# Shaping a minibinder for a Gimesia aquarii sensory transduction regulator

The target is a sensory transduction regulator from Gimesia aquarii, or possibly one domain of it. Its site is largely helical, with aromatic and aliphatic side chains lying among charged ones.

Target sequence: MNNNDINDWFDDHGLSSEVQSQFIPPSGHWQLNIGQFPVRIQTQESANRMRIVAYITGAEGISIAEYQLMMEANSHSALDARYAIDNGYIVSLFLHPFKELDLVQFMLGFYQVISCAETYGRDYTGGTLFYGASQETGNASAMEQGADSFLESLTSKIRNIRNN

Starting three-helix binder: SSLSEYERAIRVRGALILVKHHTEKTDSEEVLAKGVEVVEAYKAGDYELMFKFYDEQNELVRQQ

Predicted structure:
Amino acid sequence: MNNNDINDWFDDHGLSSEVQSQFIPPSGHWQLNIGQFPVRIQTQESANRMRIVAYITGAEGISIAEYQLMMEANSHSALDARYAIDNGYIVSLFLHPFKELDLVQFMLGFYQVISCAETYGRDYTGGTLFYGASQETGNASAMEQGADSFLESLTSKIRNIRNN
Amino acid sequence: SSLSEYERAIRVRGALILVKHHTEKTDSEEVLAKGVEVVEAYKAGDYELMFKFYDEQNELVRQQ
Repeated sequence: MNNNDINDWFDDHGLSSEVQSQFIPPSGHWQLNIGQFPVRIQTQESANRMRIVAYITGAEGISIAEYQLMMEANSHSALDARYAIDNGYIVSLFLHPFKELDLVQFMLGFYQVISCAETYGRDYTGGTLFYGASQETGNASAMEQGADSFLESLTSKIRNIRNN
Repeated sequence: SSLSEYERAIRVRGALILVKHHTEKTDSEEVLAKGVEVVEAYKAGDYELMFKFYDEQNELVRQQ
């Protein structure tokens, strides 16, 4: 991939108007909020580097037990993403060589980073497809339970718009 | 194929994340109603229809 492929991806997914981007070749930088999480994508084409980072919470006061859970998740349930500390924040991140990255792996990395952020403090997972548990998932179950609540929220919002 | 099943599971997860994102940032009845269609197709297990409605929602968002 290159910086233009990331721009095309944001447009294809309806995100281009809300993403903040800066291009100082060979560098690229994109930032947006997904839910409550600031998400940054950073590239360096000449160094063949890219990363996707979600900022979860401040690292102050995080217990050793919480760090152990994140360390364990990094070996298994986080999948291709990982928990880390970045400048005093707990983050989830995806790192990949940029030229070798294809669109499918970029999408996987983006979603896994967000999933790790959303499941922080609970399941600590990048998604439903992890080692030795492909038939059973925490994230898929949570999303299915949330789908009914989300659908009710959407329907209520539409009704309110129509009644005004 | 195994790739298509694995890839589909990830794309389903991603679509739900971004549908939620788009509906949280708008009061557009068209975008919200399309989001309902995406989630209803997901609940029915009709992922081909889910992705069709997802693409339609993205187009509506681009037009806003």

Every structure and binding outcome here comes from computation, not experiment. Each variant makes a pair of replacements in the running best, initially the starting binder, so an outcome belongs to the pair.

## Helix 1 and the nonpolar surface

The first variant combines Ile10Phe in helix 1 with Glu29Lys in helix 2. Binder Ile10 rests on target Leu108 and Tyr111, while binder Glu29 touches target Ile158 and forms a salt bridge with target Arg162. The prediction is no real change in binding, and the starting design stays. The new ring reaches target Leu79, Gln112 and Gly127 but leaves Tyr111, and the lysine trades the bridge for contact with target Ile161. Gains and losses may cancel.

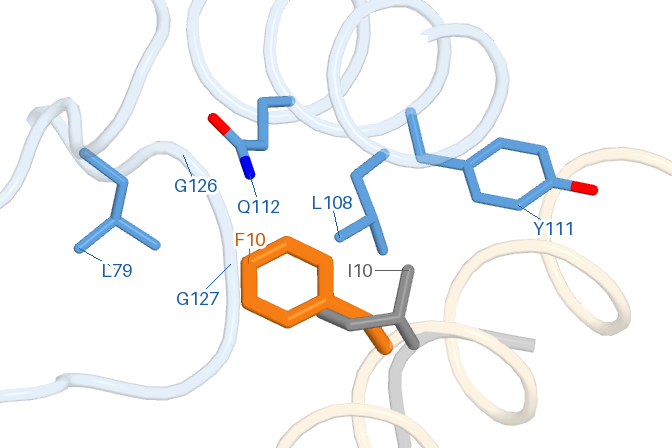
Ile10Phe, with the old side chain gray, the new one orange, and target residues including Leu79, Leu108 and Tyr111 blue. These views use one predicted model apiece and draw its polar contacts as dashes; the text counts only contacts that most of the models share.

Arg11Met and Lys20Met remove helix 1 charges that lie against target Met107 and Phe150, respectively. This form is predicted to perform better than the running best and takes its place. Binder Met11 spreads over target Met107, Leu108 and Tyr111, while binder Met20 stays on target Phe150. Flexible, uncharged methionine plausibly suits one or both of these greasy patches.

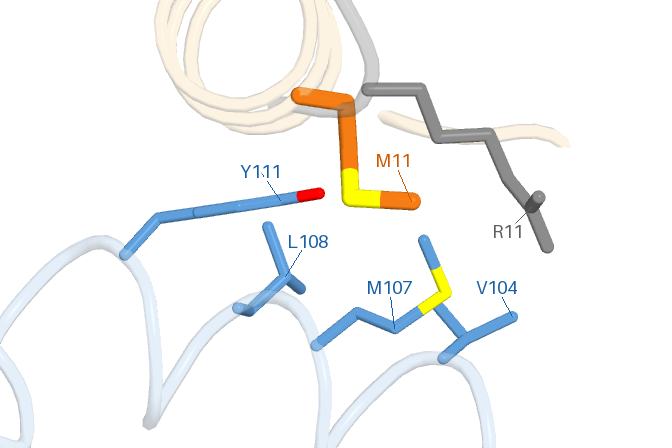
Arg11Met beside target Val104, Met107, Leu108 and Tyr111.

Val19Ala and Met20Arg alter neighbors that both touch target Phe150. The modelled association is stronger, and both replacements carry forward. Alanine only grazes that ring, while arginine still lies against it. Elsewhere, binder Arg13 meets target Ser115 and binder Tyr54 hydrogen-bonds to target His13. A smaller residue at position 19 may let the helix settle differently, though the local contacts do not explain the gain.

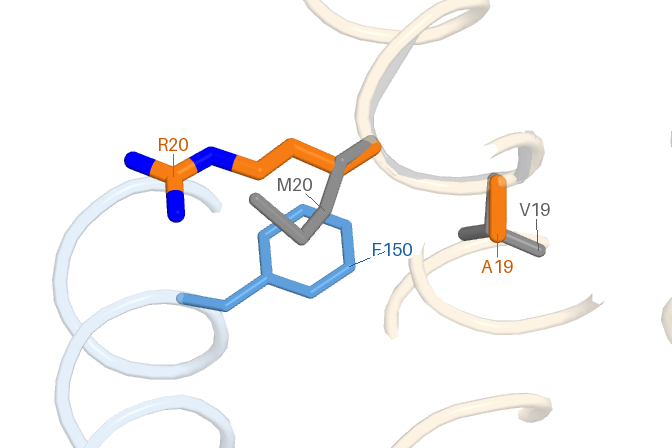
Met20Arg and Val19Ala beside target Phe150.

## Helices 1 and 3 around target His13 and Tyr111

Arg8Lys changes a helix 1 residue with no lasting target contact, and Tyr54Phe removes the helix 3 hydroxyl that bonds to target His13. The predicted effect is neutral, so neither is kept. Phenylalanine still touches the histidine, and binder Leu18 gains target Trp9. The hydrogen bond seems dispensable in this pose, or its loss is offset.

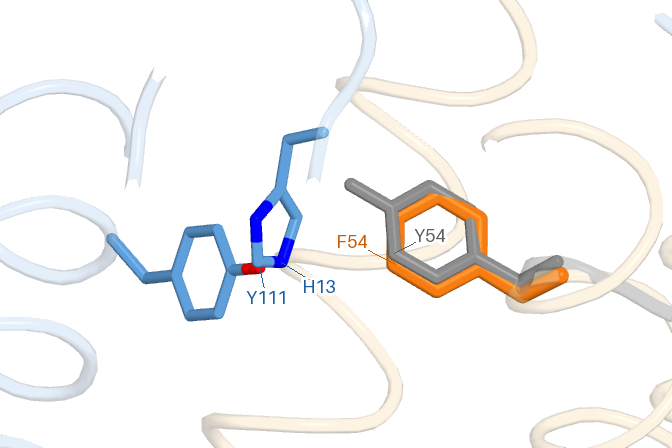
Tyr54Phe with target His13 and Tyr111.

Gly14Trp and Thr23Asp both fall in helix 1. Binder Gly14 scarcely reaches target Tyr111, while binder Thr23 touches target Phe150 and Leu154 and bonds through its backbone to target Lys157. With these in place, predicted binding is far weaker, and the pair is dropped. Tryptophan contacts target Trp9, Met107, Phe110 and Tyr111, but binder Met11 loses that tyrosine. Aspartate keeps the threonine's contacts. Crowding by the indole, or a charge beside nonpolar residues, could be responsible.

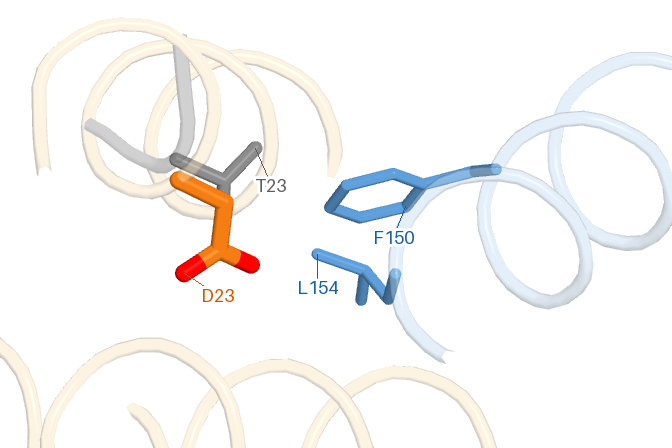
Thr23Asp beside target Phe150 and Leu154.

Leu18Phe enlarges a helix 1 residue lying on target Leu15 and Tyr111, and Asn58Tyr enlarges a helix 3 residue on target His13. The binder is expected to bind much less tightly, so the running best stands. Phenylalanine adds target Ile34, Phe110 and Ile114, and the new tyrosine stays on target His13, but binder Tyr54 loses its hold on that histidine. The added bulk may displace useful neighbors.

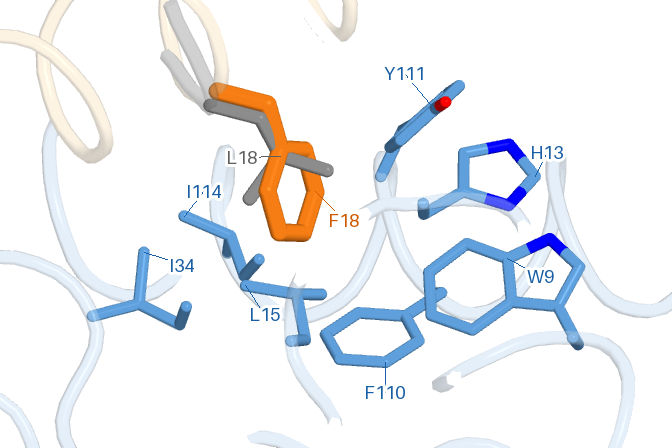
Leu18Phe among target residues including Leu15, Ile34, Phe110 and Tyr111.

Gly14Met and Leu16Ile change helix 1 residues that only brush the target, the first at Tyr111 and the second at Met143 and Phe150. The computed result is essentially unchanged binding, and neither is retained. Methionine reaches target Met107, Phe110 and Tyr111, and isoleucine settles on target Met143. Binder Ile10, Met11 and Arg13 all give up contacts, which may balance the gains.

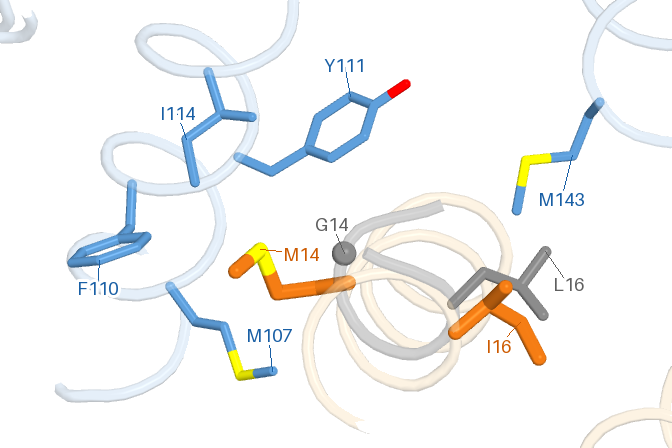
Gly14Met and Leu16Ile with target Met107, Phe110, Tyr111, Ile114 and Met143.

Thr26Tyr replaces a helix 1 residue whose backbone bonds to target Lys157, and Val61Gln replaces a helix 3 residue touching target Gly14. This form is predicted to perform worse than the running best and is set aside. Glutamine keeps the valine's contact, but tyrosine finds no stable partner. The lost backbone bond may contribute.

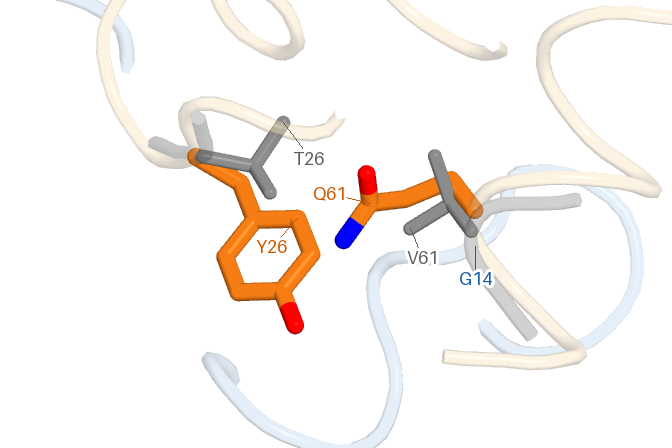
Val61Gln and Thr26Tyr with target Gly14.

## Helices 1 and 2 along the target's C-terminal helix

Thr23Ser trims the helix 1 residue that meets target Phe150, Leu154 and Lys157, while Ala33Glu lengthens a helix 2 residue just grazing target Ile158. The modelled association is stronger, and this variant becomes the running best. Serine makes no lasting contact, whereas glutamate forms a salt bridge with target Arg162. The binder also shifts: its Glu7 bonds to target Gln105, its Leu16 meets target Leu154 and its Ile17 meets target Phe150, while its Met11 loses some packing. The charge pair and the new seating may both help.

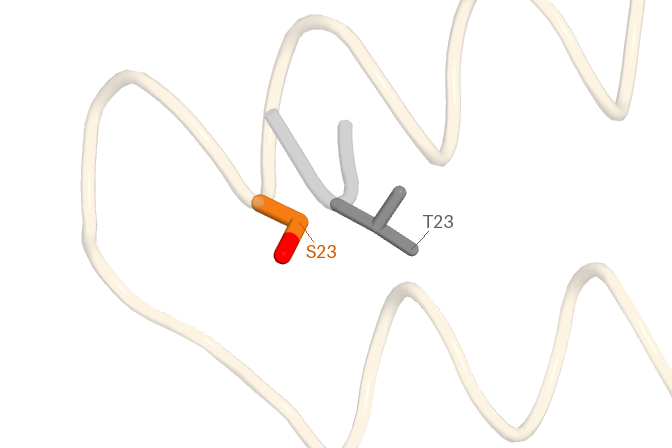
Thr23Ser, with the old binder laid onto the new pose and no target residue near enough to draw.

Leu18Gly removes a side chain now resting on target Ile34 and Tyr111, and Glu29Ala shortens one that now has no steady partner. The predicted effect is unfavorable, and both are discarded. Glycine loses the leucine's contacts, and alanine only skims target Ile161. The pose moves, breaking a salt bridge between binder Arg20 and target Glu118. Glycine probably leaves a gap and may also loosen the helix.

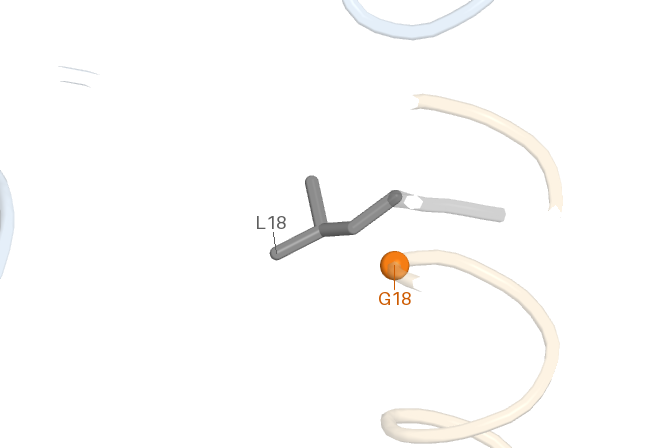
Leu18Gly, with the old binder laid onto the new pose and no target residue within drawing range.

## The polar contacts and their neighbors

Lys25Arg alters helix 1's salt bridge to target Glu18, and Asn58Leu replaces an amide now hydrogen-bonded to target His13. With these in place, predicted binding is weaker, so neither carries forward. Arginine preserves the bridge, while leucine touches the histidine without bonding to it. The missing hydrogen bond is a plausible cost.

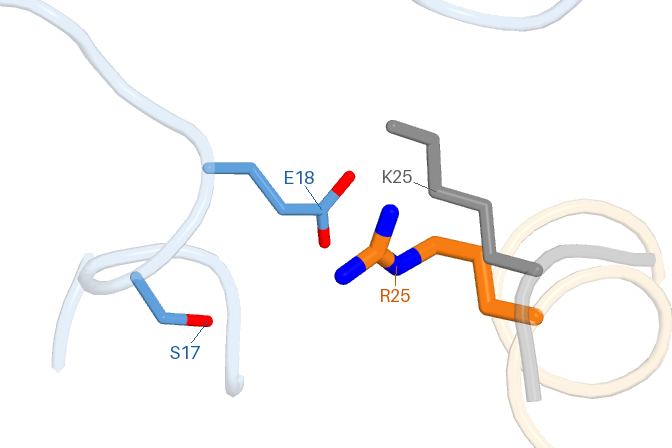
Lys25Arg beside target Ser17 and Glu18.

Another variant pairs Asn58Leu, again at target His13, with Gly35Ala, at a helix 2 position without steady target contact. The binder is expected to bind far less tightly, and the pair is dropped. Leucine again lacks the hydrogen bond, and alanine stays clear of the target. The larger loss with this partner hints that the added methyl disturbs the binder's own packing, but the contacts do not establish that.

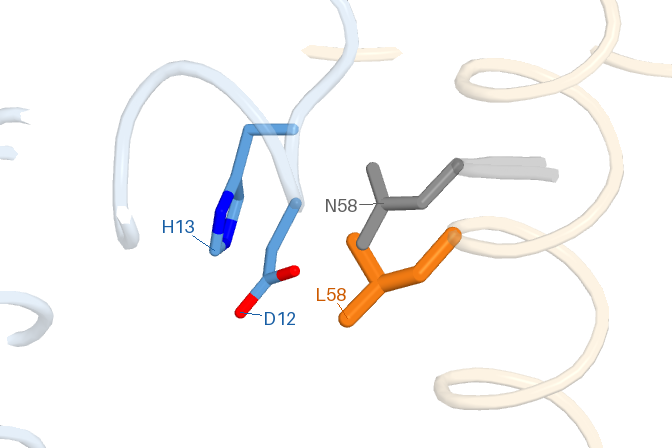
Asn58Leu beside target Asp12 and His13.

Val39His changes a helix 2 residue on target Leu151. It comes with Tyr54Ile, at a residue that now lies on target Met107 and Tyr111 and hydrogen-bonds to target His13 and Tyr111. The prediction is a worse binder, which is not kept. Histidine adds target Glu152 and a hydrogen bond to target Thr155, but isoleucine holds no steady contact. Losing the tyrosine's reach likely outweighs those additions.

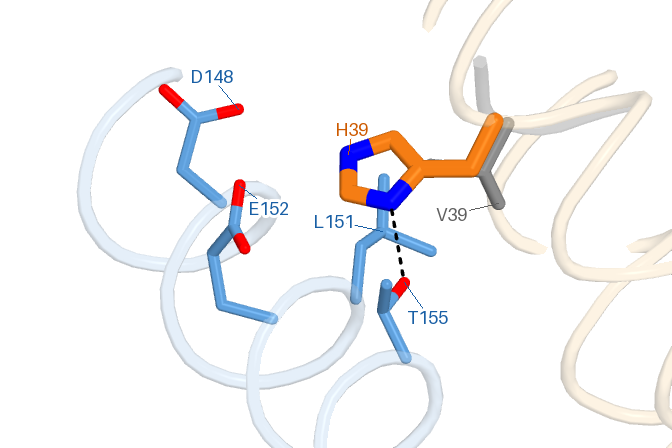
Val39His with target Asp148, Leu151, Glu152 and Thr155.

Glu7Lys reverses the charge of a helix 1 residue that bonds to target Gln105 and touches target Leu108. Arg62Lys changes a helix 3 residue bonded to the backbone of target Asp12. This form is predicted to perform far worse, leaving the running best unchanged. The lysines still touch target Leu108 and Asp12, but neither keeps its hydrogen bond. These positions may need particular polar groups as well as length.

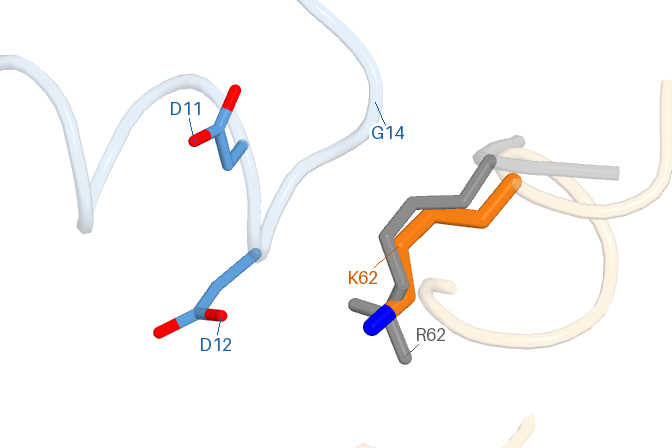
Arg62Lys near target Asp11, Asp12 and Gly14.

## The middle of helix 1 and the start of helix 2

Gly14Met is now paired with Leu32Phe. Binder Gly14 lightly touches target Tyr111, and binder Leu32 rests on target Ile158. The modelled association is weaker, and the variant is set aside. Methionine contacts target Trp9, Met107, Phe110 and Tyr111, while phenylalanine moves to target Ile161. The binder shifts and loses its bond to target Gln105, suggesting that bulk at either position disturbs the seating.

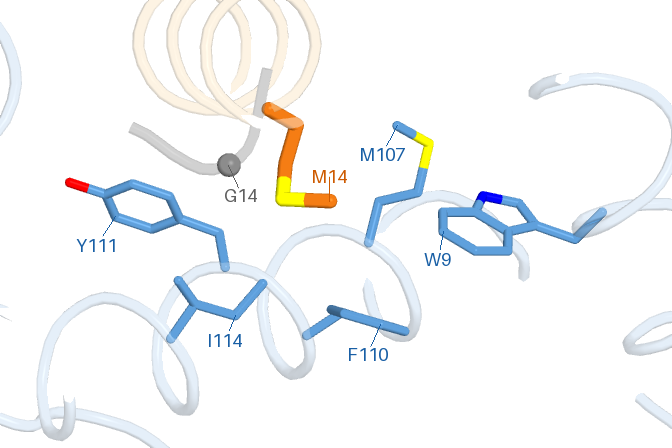
Gly14Met among target Trp9, Met107, Phe110, Tyr111 and Ile114.

Gly14Asn and Ala15Thr put polar groups on small neighbors that both skim target Tyr111. The predicted effect is unfavorable, so neither stays. Asparagine bonds to the backbone of target Met107, and threonine finds no lasting contact. The pose changes, taking binder Glu7 off target Gln105 and Leu108. The new bond apparently does not repay the rearrangement.

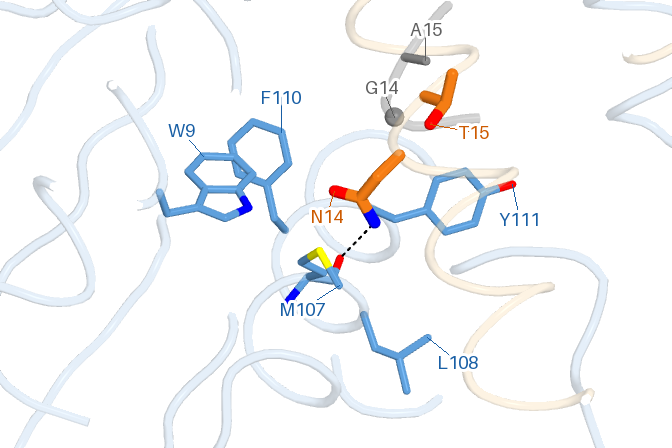
Gly14Asn and Ala15Thr near target Met107, Leu108 and Tyr111, with the old binder laid onto the new pose.

Glu33Ala removes the carboxylate paired with target Arg162, and Lys52Glu reverses a helix 3 charge that has no steady target partner. With these in place, predicted binding is far weaker, and both are discarded. Alanine merely brushes target Ile158, and the new glutamate remains out of contact. The broken salt bridge is the likeliest cause, although the reversed charge may also matter against this acidic target.

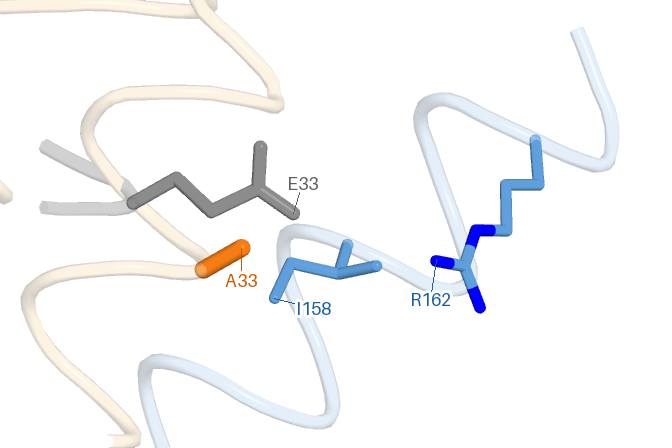
Glu33Ala beside target Ile158 and Arg162.

Lys25Gln neutralizes the partner of target Glu18, and Leu32Ser shrinks the residue on target Ile158. The binder is expected to bind less tightly, and the running best stands. Glutamine hardly reaches target Glu18, and serine only grazes target Ile158, Ile161 and Arg162. Lost charge pairing, lost nonpolar contact or both could account for the decline.

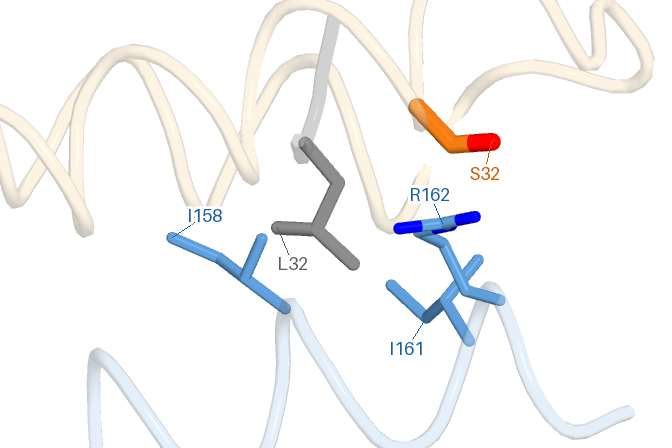
Leu32Ser with target Ile158, Ile161 and Arg162.

## The interface as a whole

The overall best design carries Arg11Met, Val19Ala, Lys20Arg (by way of methionine), Thr23Ser and Ala33Glu. It is predicted to bind far better than the start, and its interface is modelled with confidence.

Its sequence: SSLSEYERAIMVRGALILARHHSEKTDSEEVLEKGVEVVEAYKAGDYELMFKFYDEQNELVRQQ

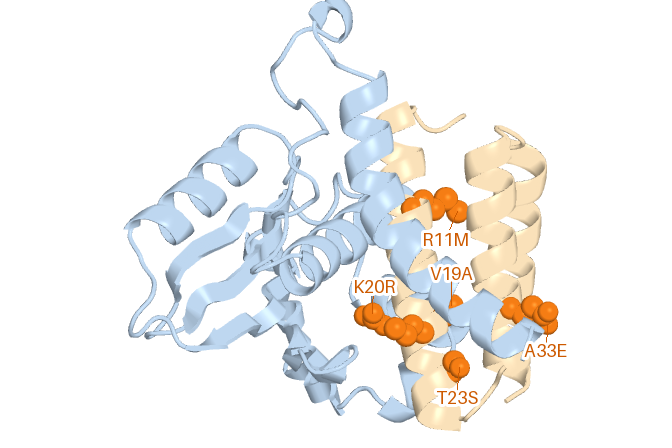
The whole complex, with the target pale blue, the binder pale orange and the side chains that differ from the start as orange spheres.

The predictions favor a nonpolar face of moderately sized side chains. On helix 1, binder Ile10, Met11 and Leu18 cover the region around target Met107, Leu108 and Tyr111, while binder Leu16 and Ile17 meet target Phe150, Leu151 and Leu154. On helix 2, binder Leu32 and Val36 lie on target Ile158. Small residues at binder positions 14, 19 and 23 accompany this fit.

Around that face, the predictions favor matched charges: binder Arg20 with target Glu118, binder Lys25 with target Glu18, and binder Glu33 with target Arg162. They also favor keeping the hydrogen bonds from binder Glu7 to target Gln105, from binder Tyr54 and Asn58 to target His13, and from binder Arg62 to the backbone of target Asp12.

Because replacements come in pairs, advice on any single position is an inference. With that limit, the predictions argue against enlarging binder Gly14, making binder Leu18 or Leu32 aromatic or very small, and giving up the amide of binder Asn58. They favor preserving the fit of the whole face over adding contacts at one position.